We begin with a minibinder of 83 residues and its target, ubiquitin-related modifier 1 from Dikarya.

The target sequence: MSGSSIPLLKITVELGGGTELLTANKKLKKHILQVPAEVFPNELSRDSDKAAGISDGSNVVTNGTQSRHPATMSDLIQLVCRDVIVERHGMLVESDGSMKPGILVLINDADWELEGEMEYELQDGDQICLISTLHGG

The starting binder: NLLTAKEIQEFVDKIILKLKNGEDSEKLLKEAYDYVMNNKASFPRSVRNAAYSSYILVKEEGDDPKEAAEGILDYIEDWRKQQ

Predicted structure:
């Protein structure tokens, strides 16, 4: 075993209340994501393949010279936007990356406010729900 | 080393026909999953994610293998329509 490899966390993301409609075929509500336990800033973003594209410089985007950090809810939301939803990303996140109002976020059945929101450090086996409440819910 | 559009369509059509004929859905799910995962360079992340999720949900949560296989094929078809 090479002792230097970064383990993968198995994270389940369930979409509901209409967020599942942002996926390609709308049939798959649960998505199993493999998240590296440590990531570089913005490693999992939709724009990660463009690496140098952040124009205002507010976030540090480099060609891999930065330190990794433990993967957080913020990194998971970036991954969901990259790999899970395929359209109308603005119905899930604001332009600044924050969660759209009206999206209920659960971490293992607890409201994410109780767990630290975007800064919650992911644990292997975590179950996350992203549920839109804007359609009468 | 990349799959052509014709190769992908032939695979999709083959699996769809076998599913309609009532062939072993768990075997066909694994075939669809393996096709995507053995050819990652030919498929976008959304298709790879859908294939992985669909397979794991059958194995670990008892999801229906026929619906899961159809879902993978739908993700492939939807992606190809955008090409």
């Amino acid at each position: 075993m090479s002792g230097s490899s970064i383990p993968l966390l198995k994270i389940t993301v369930e979409l509901g209340g209409g967020t599942e409609l942002l996926t390609a075929n709308k049939k798959l509500k649960k998505h199993i994501l493999q998240v590296p336990a440590e990531v570089f800033p913005n490693e999992l973003s939709r724009d990660s393949d463009k690496a140098a594209g952040i124009s205002d410089g507010s976030n540090v985007v480099t060609n891999g010279t930065q330190s990794r950090h433990p993967a957080t809810m913020s990194d998971l939301i970036q991954l969901v936007c990259r790999d899970v939803i395929v359209e109308r990303h603005g119905m899930l996140v604001e332009s600044d990356g924050s969660m759209k109002p009206g999206i209920l976020v659960l971490i293992n059945d607890a409201d994410w406010e109780l767990e630290g929101e975007m800064e919650y450090e992911l644990q292997d086996g975590d179950q996350i729900c992203l549920i839109s409440t804007l359609h009468g819910g | 080393n990349l799959l052509t559009a014709k190769e992908i369509q032939e695979f999709v059509d083959k699996i769809i026909l076998k599913l309609k004929n009532g062939e072993d859905s768990e075997k066909l799910l694994k075939e669809a999953y393996d096709y995507v995962m053995n050819n990652k360079a030919s498929f976008p992340r959304s298709v790879r994610n859908a294939a992985y999720s669909s397979y794991i949900l059958v194995k670990e949560e008892g999801d229906d293998p026929k619906e899961a296989a159809e879902g993978i094929l739908d993700y492939i078809e939807d992606w190809r329509k955008q090409q």

Every structure and binding outcome here is a computational estimate, and none has been measured.

The binder lays helix 3 along a target strand running from K30 to Q34. Binder residues Y52, S53, I56 and L57 gather around the target's I32, while N49 hydrogen bonds to the target's H31. At one end of the helix, R45 lies against target R82 and D83; at the other, E60 and E61 form salt bridges with target K10 and K30. Helix 4 brings G71, D74 and Y75 to the target loop spanning A24 to L28.

All mutations are in the binder. Each variant is built from, and compared with, the best design so far, which we call the incumbent.

## Variant 1

We change S to L at position 54, E to W at position 60 and Y to Q at position 75. Computed binding goes down sharply. The mutations remove the charge paired with target K10 and the ring resting on target A24, N25 and L28. Either loss could matter, but the model cannot place this binder reliably.

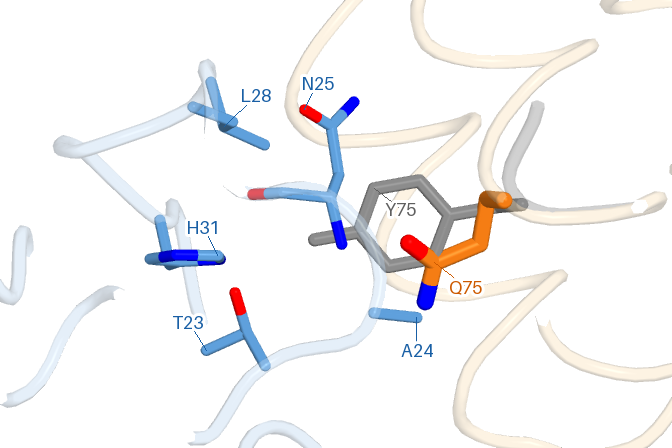
Y to Q at position 75, with the old side chain gray, the new one orange and target residues, including A24, N25 and L28, blue. Each close-up shows one of several predicted models, with close polar atoms joined by dashes; the text counts only contacts that most of the models share.

## Variant 2

Next come N to H at position 49, L to F at position 57 and D to N at position 74, which score far below the incumbent. The original residues meet the target at H31 and D83, at K30 and I32, and at K27, respectively. With no dependable new pose, we cannot divide the blame.

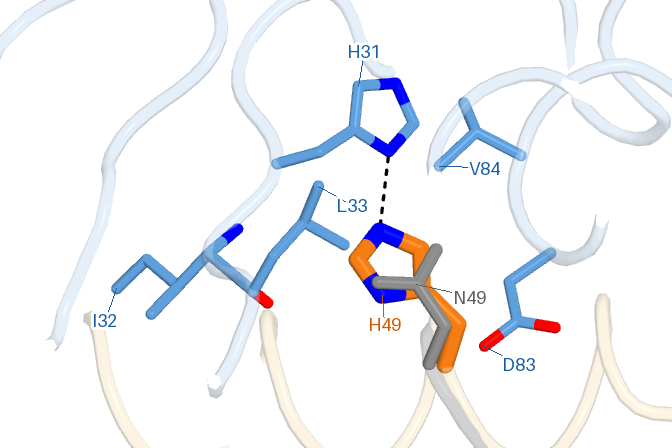
N to H at position 49, near target H31, I32 and D83.

## Variant 3

Now take L to F at position 57 alone. Predicted binding is greatly reduced. Leucine fits against target K30 and I32, and although the new arrangement is uncertain, a rigid ring is probably too bulky there. This mutation could be enough to explain the previous result.

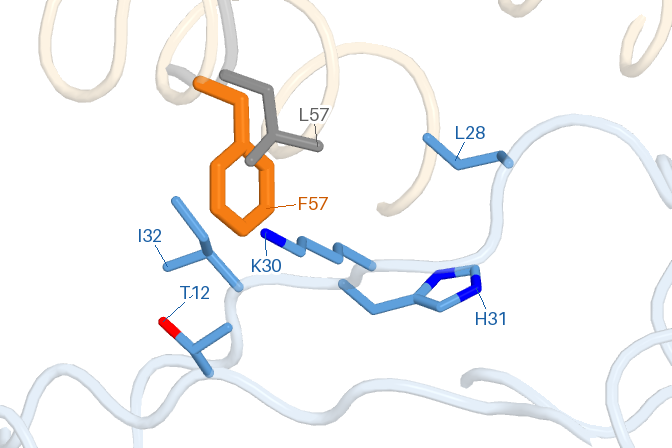
L to F at position 57, beside target K30 and I32.

## Variant 4

Combining S to T at position 53, I to M at position 56 and L to F at position 57 is strongly disfavored by the calculation. All three original residues touch target I32, and no trustworthy complex emerges. Since F57 is damaging by itself, we learn little about its companions.

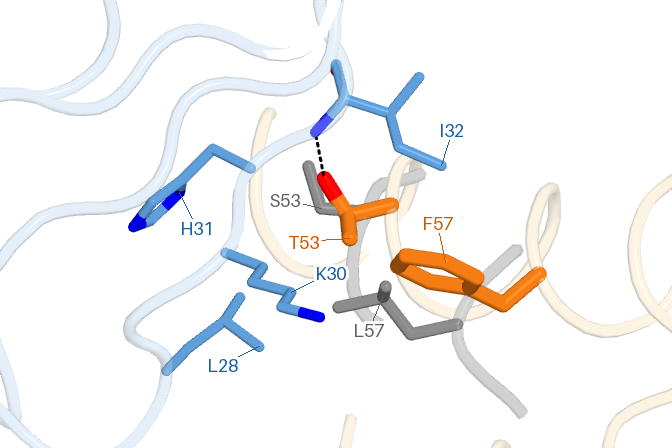
S to T at position 53 and L to F at position 57, with target K30, H31 and I32.

## Variant 5

With S to Q at position 46, E to Y at position 60 and E to K at position 61, computed binding falls steeply. The glutamates that pair with target K10 and K30 are gone, and K61 may repel K30. That is an inference from charge, since the pose is unresolved.

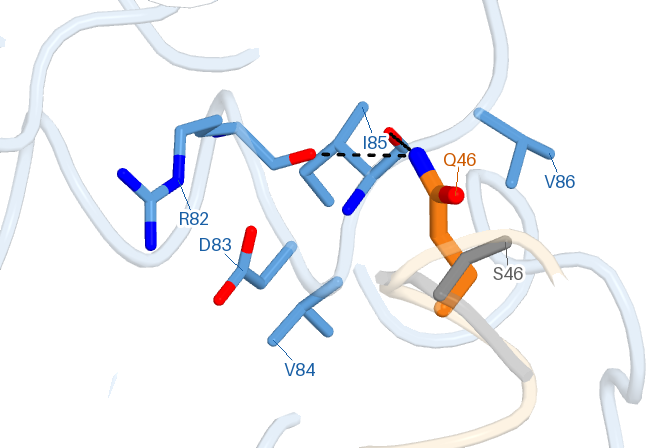
S to Q at position 46, near target D83 and V86.

## Variant 6

Here we change N to Q at position 49, and predicted binding is greatly improved. Asparagine hydrogen bonds to target H31. Glutamine, one methylene longer, bonds instead to the backbone of target I32 and lies against L33, while still touching D83. That reach plausibly ties the helix more closely to the strand, outweighing a lost contact between binder Y75 and target A24. This becomes the incumbent.

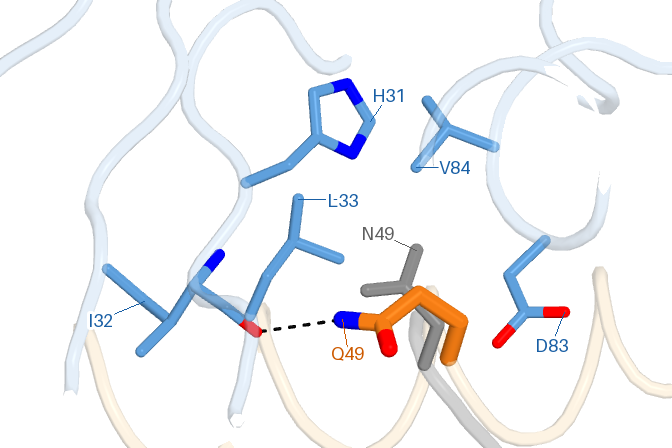
N to Q at position 49, with target H31, I32, L33 and D83.

## Variant 7

The combination of Q to Y at position 49, S to I at position 53 and D to V at position 78 scores far below the new incumbent. Y49 bonds to target H31 and touches L33, D83 and V84; I53 meets target L28 and H31; V78 has no lasting contact. However, positions 49 and 53 both give up hydrogen bonds to the backbone of target I32, and binder Y52 leaves that residue too. The added packing apparently cannot compensate.

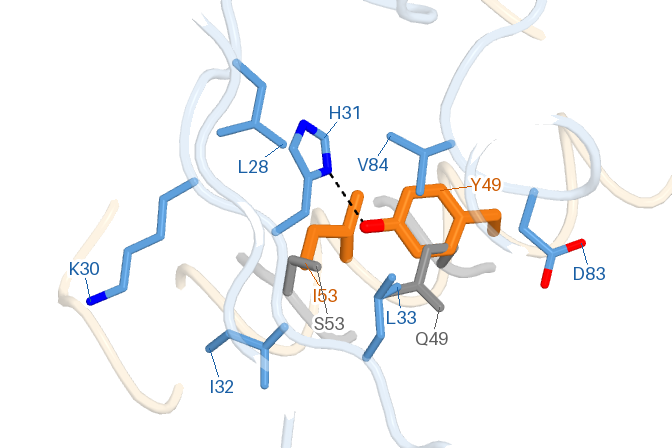
Q to Y at position 49 and S to I at position 53, facing target H31, I32 and L33.

## Variant 8

We try Q to G at position 49, A to F at position 50 and I to M at position 56. Computed binding goes far down, leaving no credible pose. Glycine has no side chain to reach the target strand and may loosen the helix, while phenylalanine adds bulk where alanine only grazes target L28.

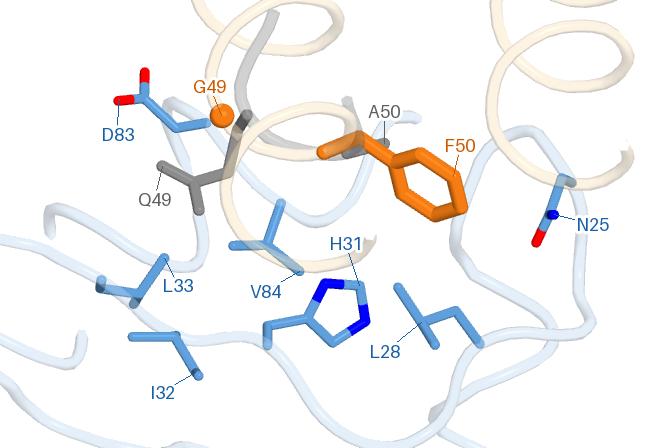
Q to G at position 49 and A to F at position 50, near target L28, I32 and L33.

## Variant 9

A single mutation, S to E at position 53, is heavily disfavored by the calculation. Serine nestles against target H31 and hydrogen bonds to the backbone of I32. We have no reliable structure for glutamate, but a long, charged side chain is probably hard to bury so close to the strand.

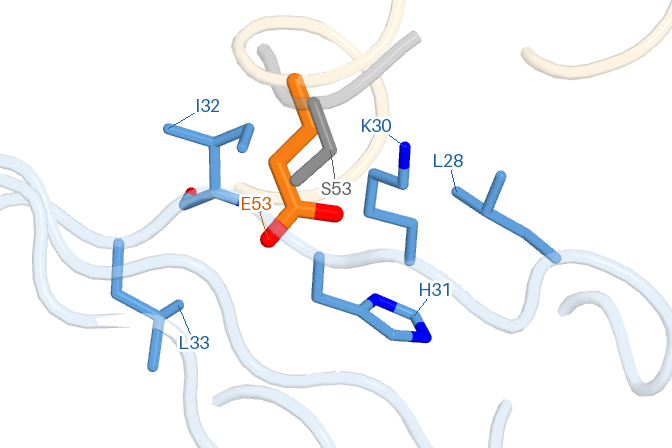
S to E at position 53, beside target H31 and I32.

## Variant 10

For S to D at position 46, I to P at position 56 and E to Q at position 60, predicted binding is much reduced. The binder's placement is uncertain, and each mutation is suspect. Aspartate brings like charge near target D83, proline may distort the helix over target I32, and glutamine cannot form the salt bridge to target K10.

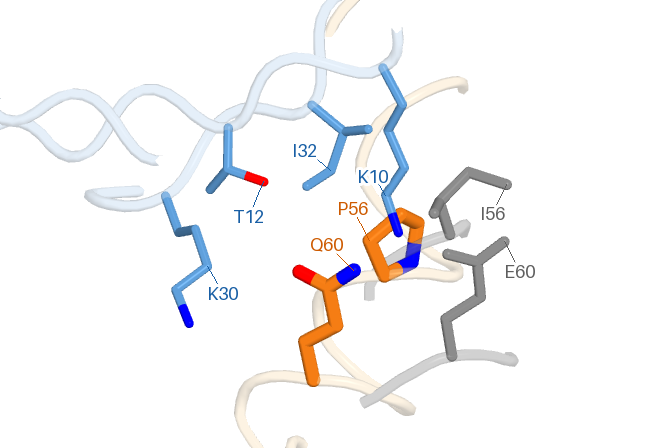
E to Q at position 60 and I to P at position 56, laid onto the incumbent's pose near target K10 and I32.

## Variant 11

Now we change S to T at position 46, S to R at position 54 and Y to T at position 75. Computed binding goes up. T46 settles against target D83 and V86, which serine only brushes. R54 lies along target L28 and hydrogen bonds to N25. T75 trades target L28 for A24 and keeps the hydrogen bond to N25 that tyrosine makes in the incumbent, while the backbone of binder G71 regains its own bond to N25.

Both target loops seem better engaged, though we cannot credit any one mutation. All three carry forward with Q49.

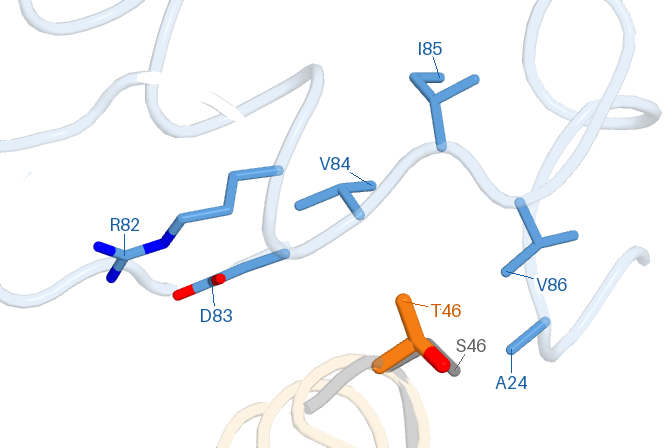
S to T at position 46, with target D83, V84 and V86.

## Variant 12

Changing L to M at position 57 scores below this incumbent. Methionine still covers target K30 and I32, but binder E61 loses its salt bridge to K30. The longer side chain may disturb the lysine's position, so even a conservative mutation can cost a neighbor its contact.

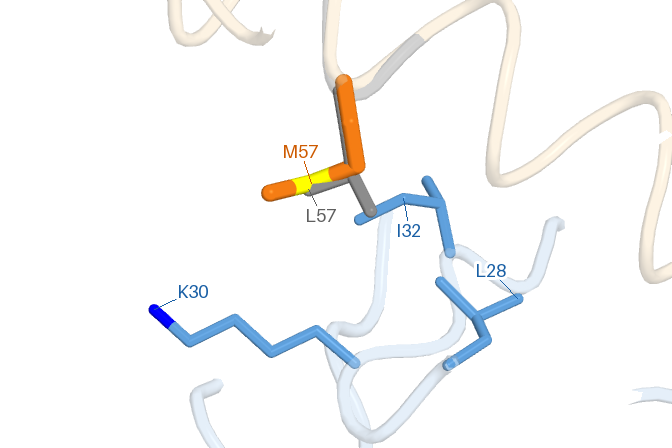
L to M at position 57, near target L28, K30 and I32.

## Variant 13

With T to V at position 75, predicted binding is essentially unchanged. Valine has nearly threonine's shape and touches target A24 and N25, but lacks the hydroxyl that bonds to N25. That particular bond therefore looks dispensable. The incumbent keeps T75.

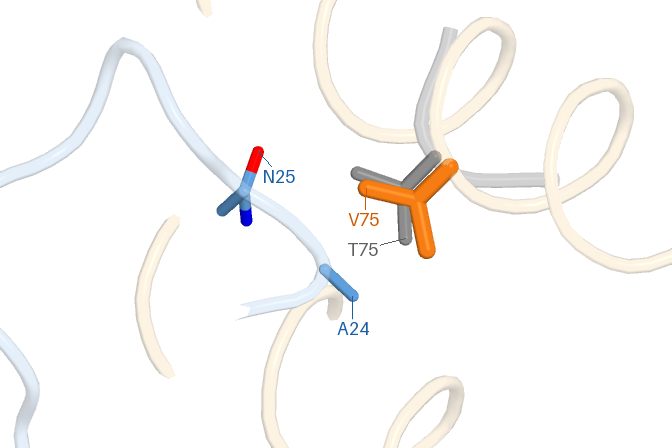
T to V at position 75, beside target A24 and N25.

## Variant 14

Together, R to M at position 45, Q to H at position 49 and L to D at position 57 send computed binding sharply down, with no convincing pose. Methionine removes a positive charge near target R82, but any relief is probably overwhelmed by losing glutamine's fit and putting a carboxylate against the target's hydrophobic I32.

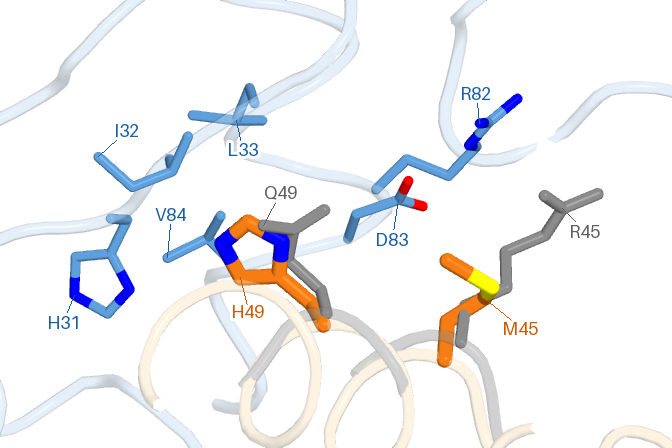
R to M at position 45 and Q to H at position 49, laid onto the incumbent's pose near target I32, R82 and D83.

## Variant 15

Consider Y to N at position 52, S to M at position 53 and R to F at position 54. The calculation strongly disfavors them. The original side chains hydrogen bond to the target's Q34, I32 backbone and N25, respectively. The new contacts are unknown, but methionine and phenylalanine cannot donate such bonds, and asparagine lacks tyrosine's broad surface.

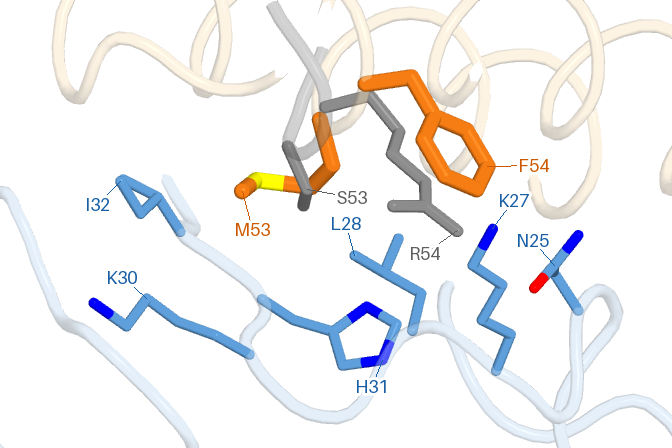
S to M at position 53 and R to F at position 54, with target N25, L28, H31 and I32.

## Variant 16

This variant has Q to N at position 49, Y to I at position 52 and R to W at position 54, and it scores far below the incumbent. N49 bonds to target H31 and the I32 backbone but no longer lies against L33 or D83. I52 loses target Q34 and hardly reaches I32. W54 rests on target K27 and L28 without bonding to N25. Keeping the backbone bond seems insufficient, even with binder T46 and S53 gaining contacts.

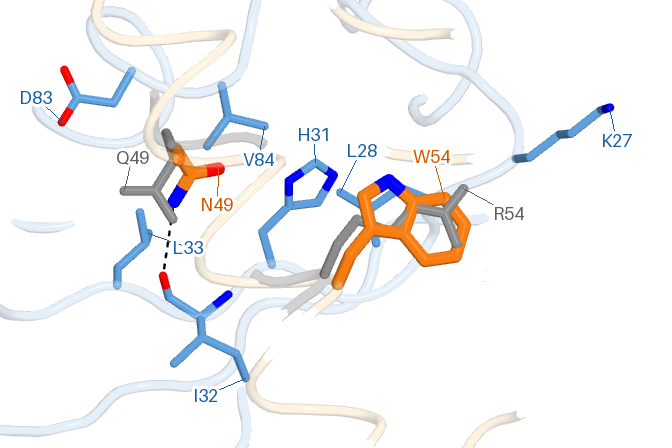
Q to N at position 49 and R to W at position 54, near target K27, L28, H31 and I32.

## Variant 17

After L to P at position 57, predicted binding is severely reduced. Proline touches target I32 but loses K30. The effects spread: binder I56 leaves target I32, R54 loses its bond to target N25, and T75 leaves target A24. This suggests that proline bends or shifts helix 3.

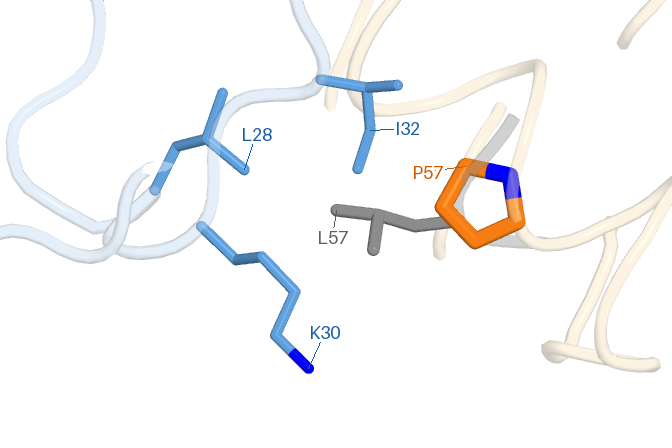
L to P at position 57, with target L28, K30 and I32.

## Variant 18

We make E to Y at position 60 on its own, and computed binding goes down. The salt bridge to target K10 gives way to a glancing contact, so the charge appears useful. The drop is milder than in variant 5, hinting that the other mutations there also hurt, although the incumbent differs.

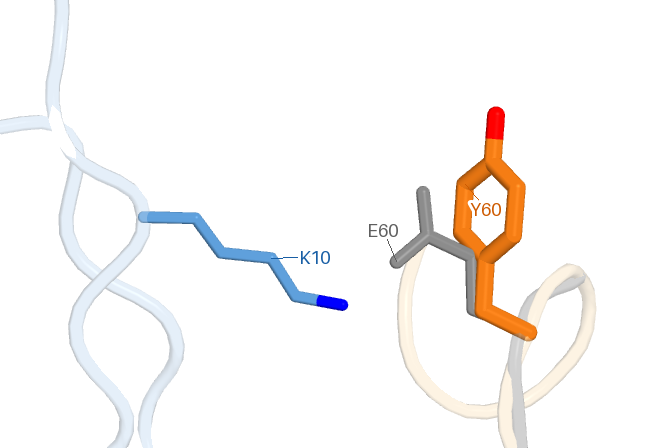
E to Y at position 60, beside target K10.

## Variant 19

Changing S to T at position 53 leaves predicted binding about the same. Threonine preserves the hydrogen bond to the target's I32 backbone and the contact with H31, and also touches L28 without evident benefit. Either small hydroxyl side chain seems to serve, and the incumbent keeps S53.

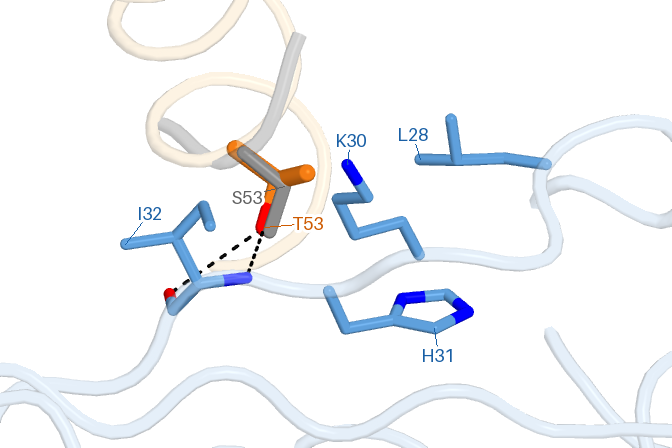
S to T at position 53, with target L28, H31 and I32.

## What the predictions favor

The best design overall is variant 11, which scores far above the start. It carries S to T at position 46, N to Q at position 49, S to R at position 54 and Y to T at position 75.

Its sequence: NLLTAKEIQEFVDKIILKLKNGEDSEKLLKEAYDYVMNNKASFPRTVRQAAYSRYILVKEEGDDPKEAAEGILDTIEDWRKQQ

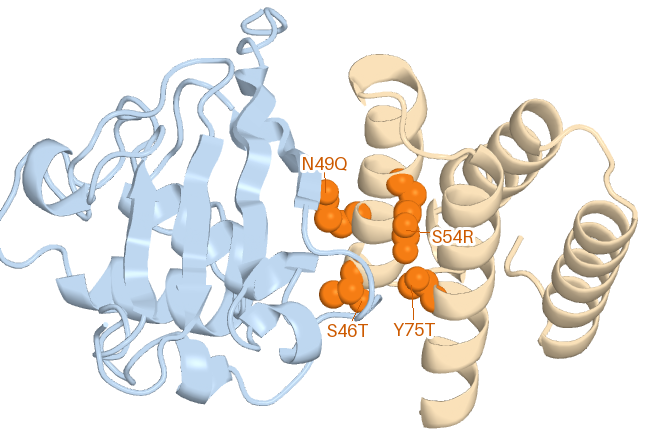
The whole final complex, with the target pale blue, the binder pale orange and side chains that differ from the start as orange spheres.

The predictions favor a helix that hydrogen bonds to the backbone of target I32 while enclosing its side chain. On the binder, that means glutamine at 49, long enough to reach target L33 as well, serine or threonine at 53, and leucine at 57. Y52 and I56 complete the patch, though neither is tested alone.

Around this center, the calculation favors glutamate at 60 opposite target K10, and probably at 61 opposite K30. Binder T46, R54 and T75 are favored as a set against the target's loops and D83, with valine doing equally well at 75.

For predicted binding, avoid glutamate, and probably other large side chains, at 53. Avoid phenylalanine, proline and even methionine at 57, keep the reach of glutamine at 49, and leave negative charge facing the target's K10 and K30.